Target, an AsnC family transcriptional regulator from Roseobacteraceae (possibly one domain): MTTCVFIQIRCKPGTTYRVAEEIALKEIHSELHSTSGEYDLLMKLYVPSGEDVGKYINDRLLDIPEIERTLTTLTFKAF

Starting nanobody, numbered sequentially rather than by an antibody scheme: QVQLQESGGGLVQPGGSLRLSCAASGTDPGLLLAGWYRQAPGKERELVASIGITGRLKYAESVEGRFTISRDNVKNTLYLQMNSLKPEDTAMYYCRDLFRNSWGQGTQVTVSS

Modelled complex:
Amino acid sequence: MTTCVFIQIRCKPGTTYRVAEEIALKEIHSELHSTSGEYDLLMKLYVPSGEDVGKYINDRLLDIPEIERTLTTLTFKAF
Amino acid sequence: QVQLQESGGGLVQPGGSLRLSCAASGTDPGLLLAGWYRQAPGKERELVASIGITGRLKYAESVEGRFTISRDNVKNTLYLQMNSLKPEDTAMYYCRDLFRNSWGQGTQVTVSS
């Protein structure tokens, strides 16, 4: 069973496209959108069964220094 | 709906050249982050080259200096120029829209003497 997770990502000014490219090259996203408001990107991804969700995400985003902040939303059920 | 169609594969002798094309449709905006992948028999699919939003290029070490990725934004077409081909380059080659996670059907490249 995979866990569907949404992550809002705030990037340093002027770096949103570079961050989006780095994320896409990691091949972890199901969807990736640019957004308005306090955050710059919204990513949907699926975390594989048996993985620590927090560790899985951190391991894949840690090396993108232009990321200033993330907000992770776990989901329980898709309707 | 994104549609990607590869062409240009074929049989070529070692040292030869091929130019692959990937025609994209249903992409608005066009191919912003796109790449070529390959899969040899019994191996996992691997990234060969990518081109990003600003034109940033990445190449696998095994093809650097021999392959050139490019994009024509007017024709919405991705290219891979493959020079100095080796038998190890034999694989099915796929075009991918990395943001949309879309794949083409593939074109076979065979390098044999």

The target site comprised helical residues Tyr17, Arg18, Ala20, Glu21, Glu22, Ala24 and Leu25, loop residues Glu27 and His29, and strand residues Ser30 and Leu32. All structures and outcomes here were computed, and no affinity was measured. Mutations were always in the nanobody, and each variant was made from and compared with the template, the best design so far.

## Positions 53 and 98

Valine went in place of Ile53 (CDR2), which touched target Tyr17 and Glu21, and methionine in place of Leu98 (CDR3), which touched target Ala24 and Leu25. The score was essentially unchanged, and the template stayed. Each lost a contact, but their backbone hydrogen bonds to target Glu21 and His29 survived, perhaps explaining the tolerance.

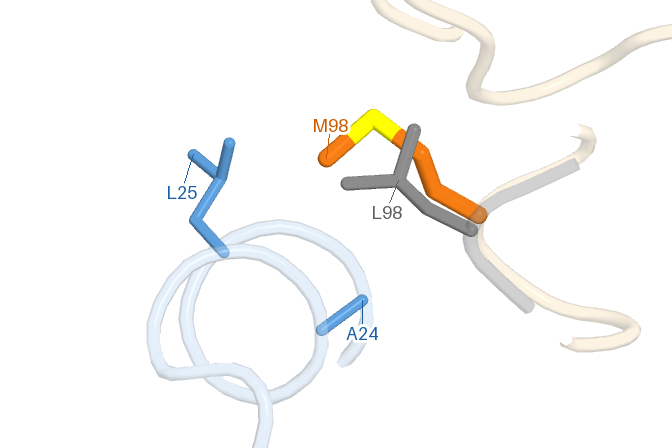
Methionine in place of Leu98 near Ala24 and Leu25, with the old side chain gray, the new orange and target residues blue. The close-ups each come from a single predicted structure, whose polar contacts are dashed; the description keeps to bonds found in a majority of the models.

## Positions 53 and 99

This variant had histidine in place of Ile53 and isoleucine in place of Phe99 (CDR3), whose ring lay against target Ala20, Glu21, Ala24 and Leu32. It tied with the template and was not kept. His53 packed only on target Tyr17 and Ile99 only on Ala20, so the persisting backbone bonds may have mattered more.

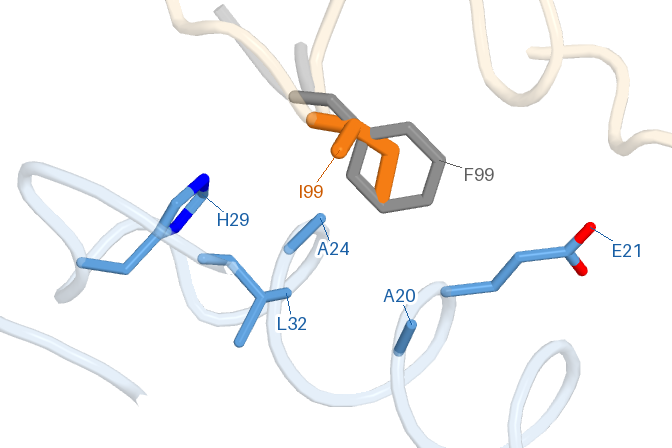
Isoleucine in place of Phe99, with target Ala20, Glu21, Ala24, His29 and Leu32.

## Positions 33 and 58

Phenylalanine was put in place of Leu33 (CDR1), which touched target Glu21, and arginine in place of Lys58 (CDR2), which grazed target Leu25. The pair was expected to enhance affinity and became the template. Phe33 covered target Glu21, Ala24 and Leu25, while Arg58 formed salt bridges with Glu21 and Glu22 and packed on Leu25. Broader nonpolar cover and charge pairing could each have helped.

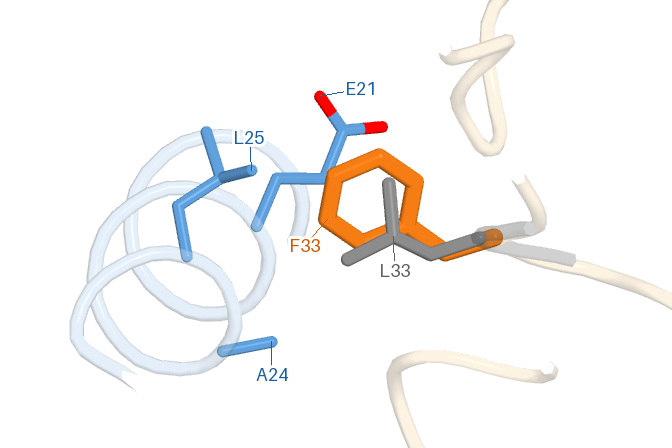
Phenylalanine in place of Leu33, with target Glu21, Ala24 and Leu25.

## Positions 52, 53 and 101

Alanine went in place of Gly52, which skimmed target Glu21; leucine in place of Ile53, by target Tyr17; and aspartate in place of Asn101, which hydrogen-bonded to target His29. The variant was inferior by the score. Ala52 packed on target Glu21, but the hydrogen bonds from positions 53 and 101 vanished, as did binder Arg96's salt bridge to target Glu27. Those polar losses probably outweighed the added packing.

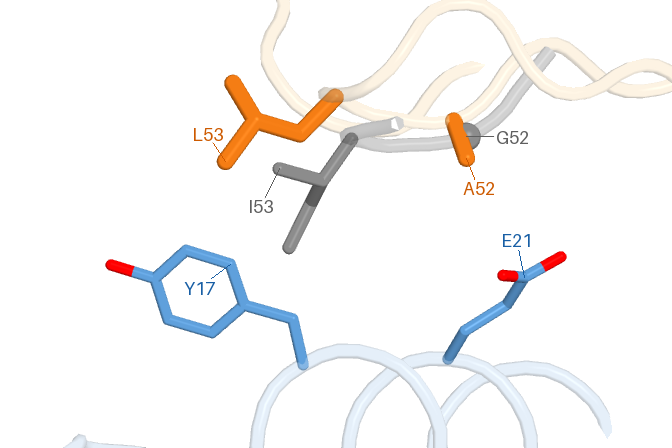
Leucine in place of Ile53 and alanine in place of Gly52, with target Tyr17 and Glu21.

## Positions 53, 98 and 101

Valine in place of Ile53 came with phenylalanine in place of Leu98 and glycine in place of Asn101, the latter two originals both bonded to target His29. This was expected to reduce affinity. Phe98 touched target Leu25, but neither CDR3 replacement bonded to His29. Since Val53 had been tolerated earlier, a loosened CDR3 seemed the likelier cause.

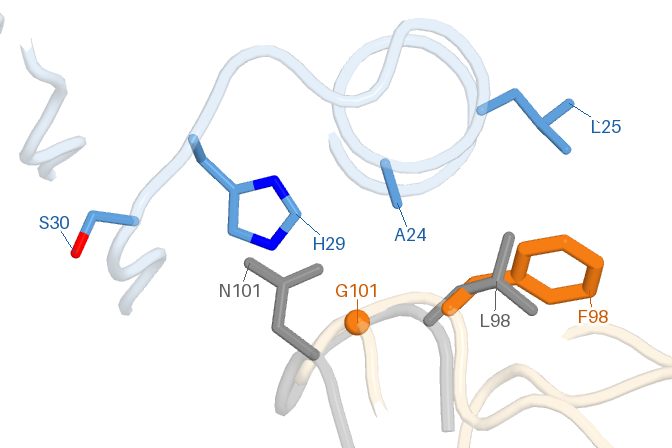
Phenylalanine in place of Leu98 and glycine in place of Asn101, with target Ala24, Leu25, His29 and Ser30.

## Positions 96, 99 and 101

Tyrosine went in place of Arg96, the partner of target Glu27; valine in place of Phe99, on the target helix; and alanine in place of Asn101, at target His29. By the score, the result was far inferior. Tyr96 made no lasting contact, Val99 kept only its backbone bond, and Ala101 merely brushed the target. Losing charge pairing, packing and hydrogen bonds together was probably too much.

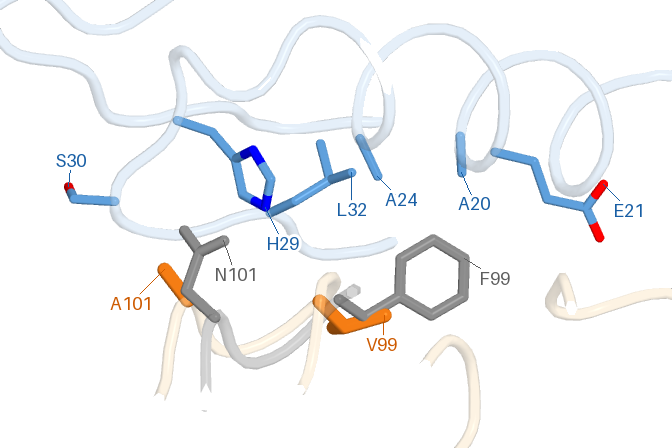
Valine in place of Phe99 and alanine in place of Asn101, with target Ala20, Glu21, Ala24, His29, Ser30 and Leu32.

## Positions 96 and 98

Asparagine was tried in place of Arg96, which paired with target Glu27, and aspartate in place of Leu98, which rested on target Leu25. Affinity was expected to fall. Both side-chain contacts disappeared, and the shift toward negative charge plausibly suited this acidic site poorly.

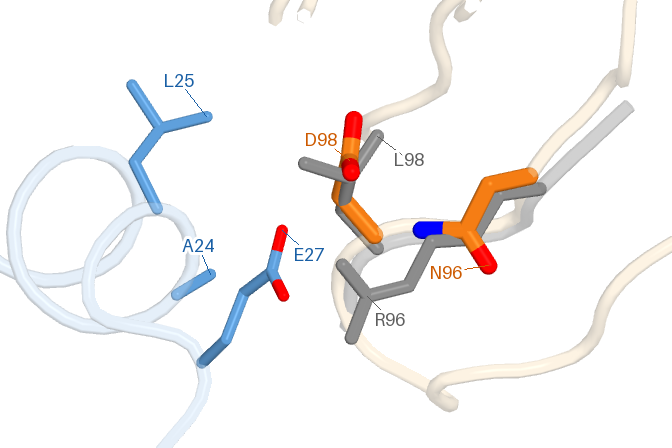
Aspartate in place of Leu98 and asparagine in place of Arg96, with target Ala24, Leu25 and Glu27.

## Positions 33, 58 and 101

Arginine went in place of Phe33, which covered target Ala24 and Leu25; asparagine in place of Arg58, which bridged target Glu21 and Glu22; and histidine in place of Asn101, at target His29. The variant was greatly inferior by the score. No reliable binding arrangement emerged, so a penalty for placing charge on the nonpolar patch was only one possible explanation.

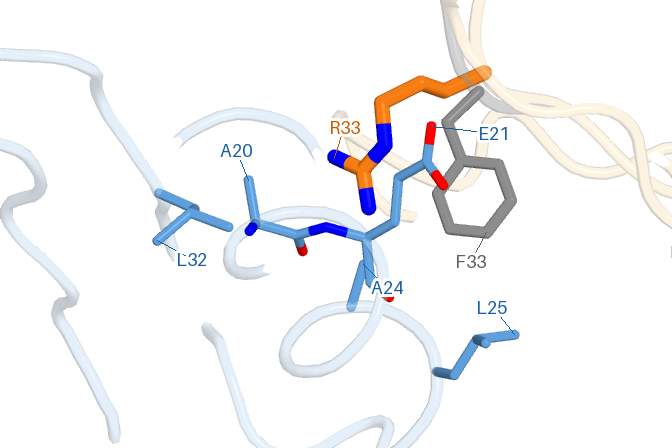
Arginine in place of Phe33, laid onto the template's pose, with target Ala20, Glu21, Ala24, Leu25 and Leu32.

## Positions 96 and 98 again

Lysine was put in place of Arg96, opposite target Glu27, and methionine in place of Leu98, against target Leu25. Superior by the score, this became the template. Lys96 kept the salt bridge, and Met98 kept the packing and backbone bond. The chemistry was conserved, but no new contact explained the gain.

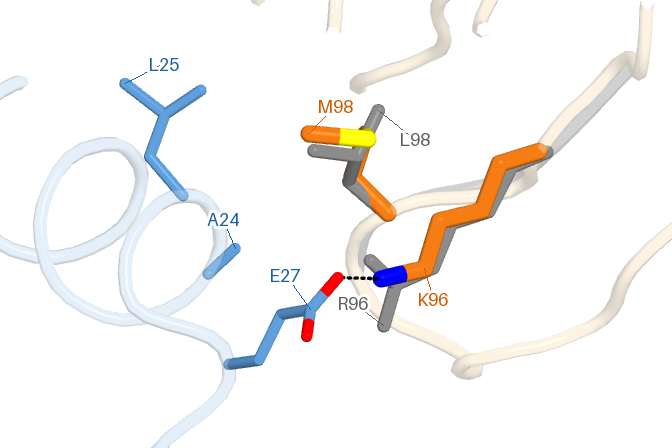
Methionine in place of Leu98 and lysine in place of Arg96, with target Ala24, Leu25 and Glu27.

## Positions 29, 34 and 53

Isoleucine went in place of Pro29 and leucine in place of Ala34, two CDR1 residues without steady target contact, alongside valine in place of Ile53, by target Tyr17. These mutations were expected to enhance affinity and were carried forward. Val53 kept its predecessor's contacts, while Ile29 and Leu34 stayed off the target. Binder Tyr37 gained a hydrogen bond to target Glu27, although the salt bridges from Lys96 to Glu27 and Arg58 to Glu21 lapsed. An indirect effect on loop shape was possible.

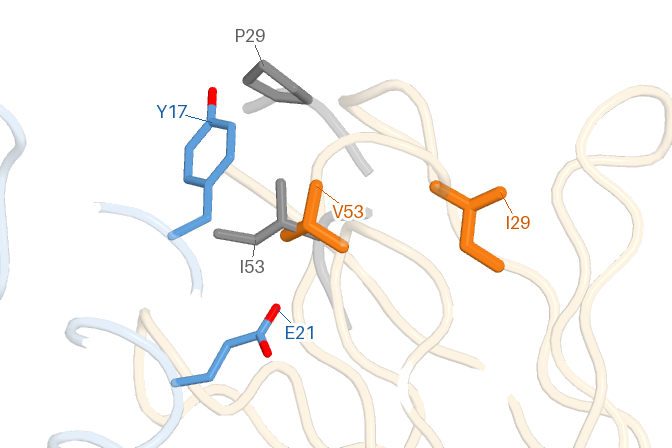
Valine in place of Ile53 and isoleucine in place of Pro29, with target Tyr17 and Glu21.

## Positions 33, 56 and 98

Asparagine went in place of Phe33, on the target's nonpolar patch; lysine in place of Arg56, which paired with target Glu22; and phenylalanine in place of Met98, by then held only through its backbone bond to target His29. A large reduction in affinity was expected. The nanobody could not be placed with confidence, though small, polar asparagine seemed a poor substitute for the ring.

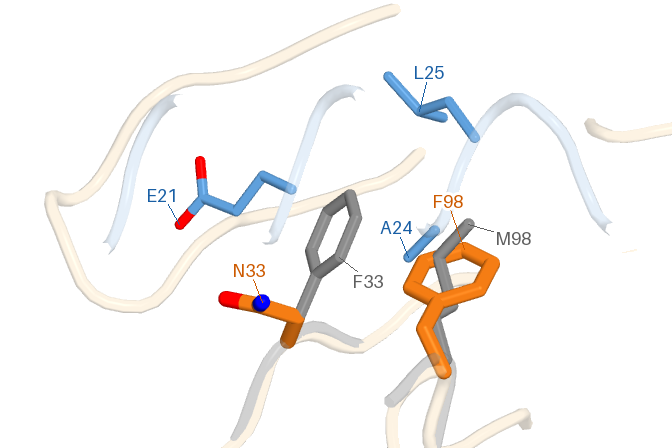
Asparagine in place of Phe33 and phenylalanine in place of Met98, laid onto the template's pose, with target Glu21, Ala24 and Leu25.

## Positions 33, 56 and 99

This variant put tyrosine in place of Phe33 and tryptophan in place of Phe99, both on the target helix, with asparagine in place of Arg56, at target Glu22. It was inferior by the score. Tyr33 preserved the packing, but Asn56 lost the salt bridge. Trp99 gained target Tyr17 and a hydrogen bond to Ala20's backbone while leaving Ala24 and Leu32. The lost bridge or the shifted ring could have been responsible.

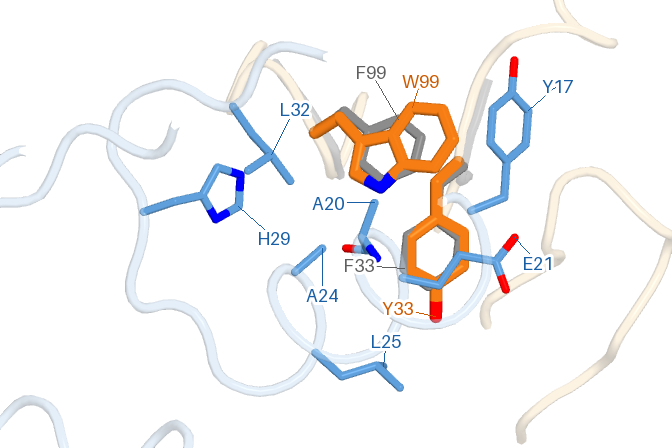
Tryptophan in place of Phe99 and tyrosine in place of Phe33, with target Tyr17, Ala20, Glu21, Ala24, Leu25 and Leu32.

## Positions 33 and 58 again

Tryptophan was tried in place of Phe33 and asparagine in place of Arg58; both originals touched target Leu25, and the arginine also paired with Glu22. The combination was expected to reduce affinity sharply. No dependable complex was modelled, leaving excess bulk and lost charge as untested explanations.

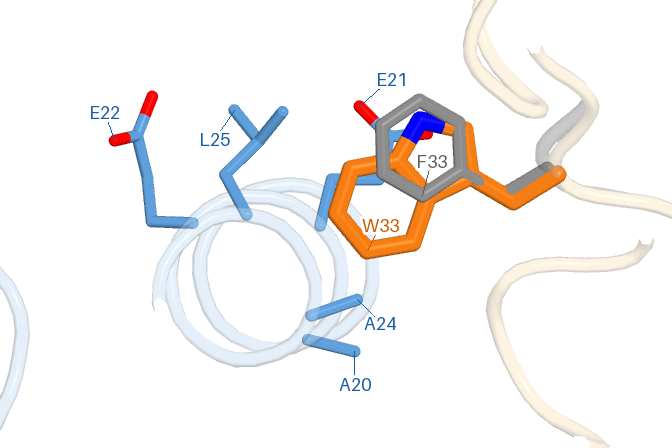
Tryptophan in place of Phe33, laid onto the template's pose, with target Ala20, Glu21, Glu22, Ala24 and Leu25.

## Positions 33, 56 and 99 again

Isoleucine went in place of Phe33 and leucine in place of Phe99, whose rings shared target Glu21 and Ala24, with tyrosine in place of Arg56, at target Glu22. This was far inferior by the score. Ile33 reached only target Glu21, Leu99 kept just its backbone bond, and Tyr56 formed no salt bridge. The smaller side chains apparently left the helix poorly covered.

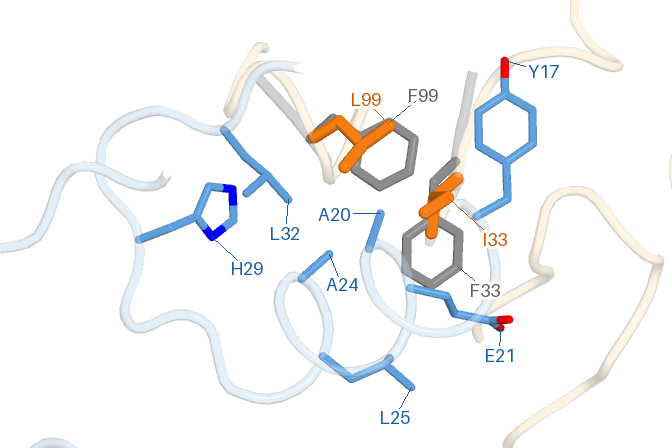
Leucine in place of Phe99 and isoleucine in place of Phe33, with target Ala20, Glu21, Ala24, Leu25 and Leu32.

## Positions 50 and 52

Isoleucine was put in place of Ser50 and glutamine in place of Gly52, which lightly touched target Leu25 and Glu21, respectively. Affinity was expected to drop steeply. Yet Ile50 packed on target Leu25 and Gln52 hydrogen-bonded to Glu21. Binder Arg58 lost its contact with Leu25, hinting at crowding, but the contacts did not explain so large a loss.

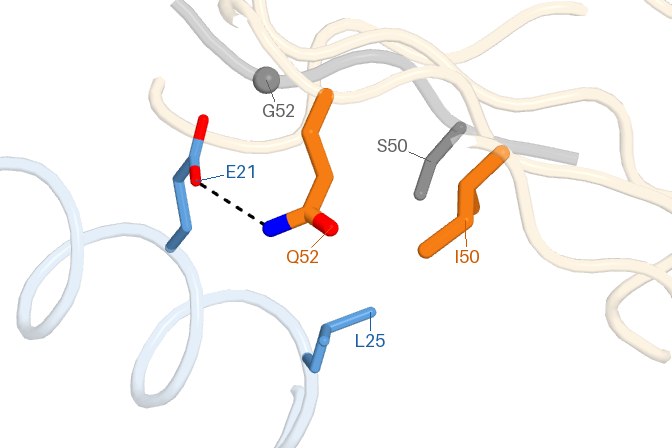
Glutamine in place of Gly52 and isoleucine in place of Ser50, with target Glu21 and Leu25.

## Positions 30 and 98

Serine went in place of binder Gly30, which had no steady target contact, and glycine in place of Met98, backbone-bonded to target His29. The score marked this variant as inferior. That bond persisted and Lys96 regained target Glu27, so the contacts offered no explanation; altered loop flexibility was one possibility.

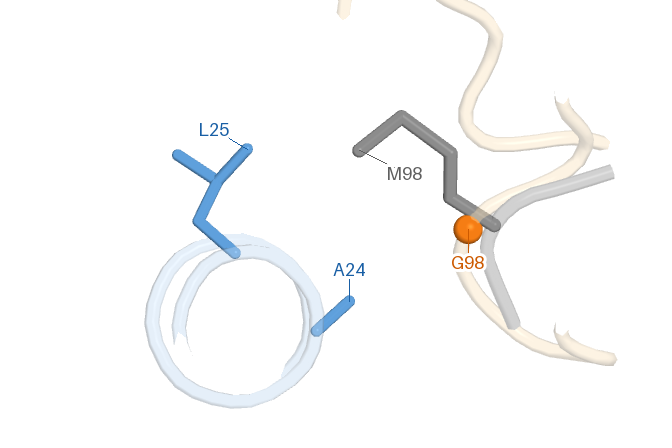
Glycine in place of Met98, with target Ala24 and Leu25.

## Positions 33 and 56

Isoleucine in place of Phe33, which spanned target Glu21, Ala24 and Leu25, accompanied leucine in place of Arg56, the partner of target Glu22. Together they were expected to reduce affinity greatly. Ile33 touched only target Glu21 and Leu56 made no stable contact, suggesting that lost packing or charge pairing was costly even with Phe99 intact.

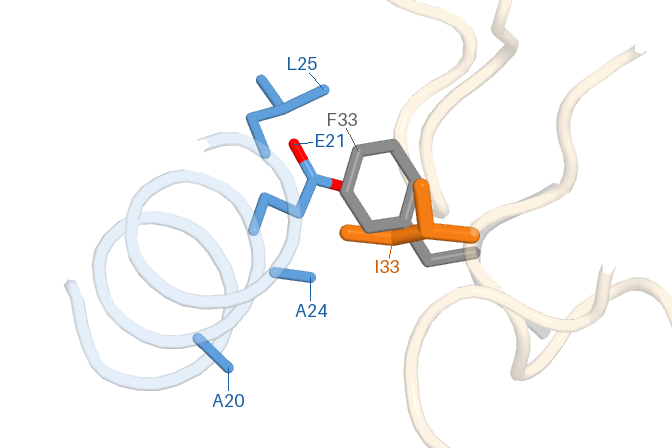
Isoleucine in place of Phe33, with target Ala20, Glu21, Ala24 and Leu25.

## Positions 33 and 99

Lysine went in place of Phe33 and asparagine in place of Phe99, which between them covered target Ala20, Ala24, Leu25 and Leu32. The variant was far inferior by the score. Its position on the target was uncertain, probably because polar side chains matched that hydrophobic surface badly.

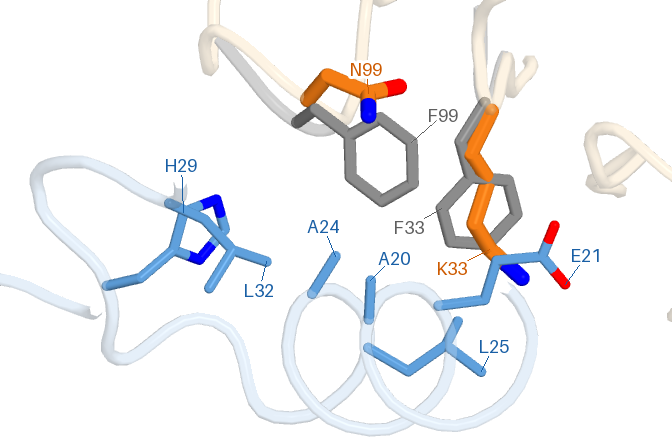
Asparagine in place of Phe99 and lysine in place of Phe33, laid onto the template's pose, with target Ala20, Glu21, Ala24, Leu25 and Leu32.

## The resulting design

The best design carried Ile29, Phe33, Leu34, Val53, Arg58, Lys96 and Met98. It was far superior to the start by the score, with a moderately confident modelled interface.

Its sequence: QVQLQESGGGLVQPGGSLRLSCAASGTDIGLLFLGWYRQAPGKERELVASIGVTGRLRYAESVEGRFTISRDNVKNTLYLQMNSLKPEDTAMYYCKDMFRNSWGQGTQVTVSS

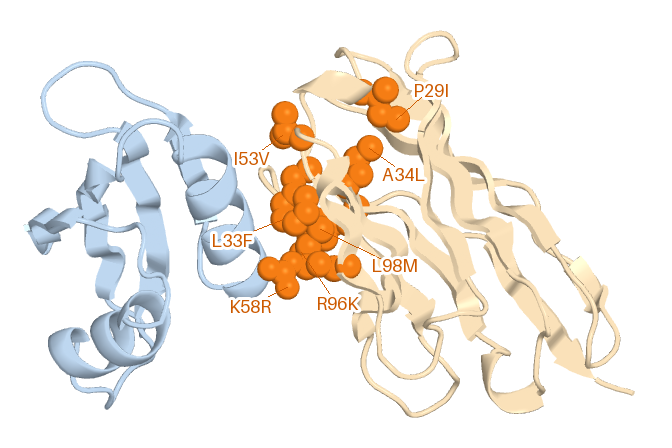
The final complex, with target pale blue, binder pale orange and side chains differing from the start as orange spheres.

No mutation was tested alone, so these preferences were inferred from combinations. The predictions favored phenylalanine at binder positions 33 and 99 over the target's Ala20, Ala24, Leu25 and Leu32, although isoleucine at 99 was tolerated once. They favored arginines at binder positions 56 and 58 facing target Glu22, and a positive residue at 96, though its bridge to Glu27 was intermittent.

Hydrogen bonds completed the interface: binder Tyr37 to target Glu27, binder 53 to Glu21, and binder 98, 99 and Asn101 to His29. Valine or isoleucine suited position 53, and methionine or leucine suited 98. The predictions argued against charged or small polar residues on the hydrophobic patch, removing the positive charges, replacing Asn101, and enlarging binder Ser50 and Gly52.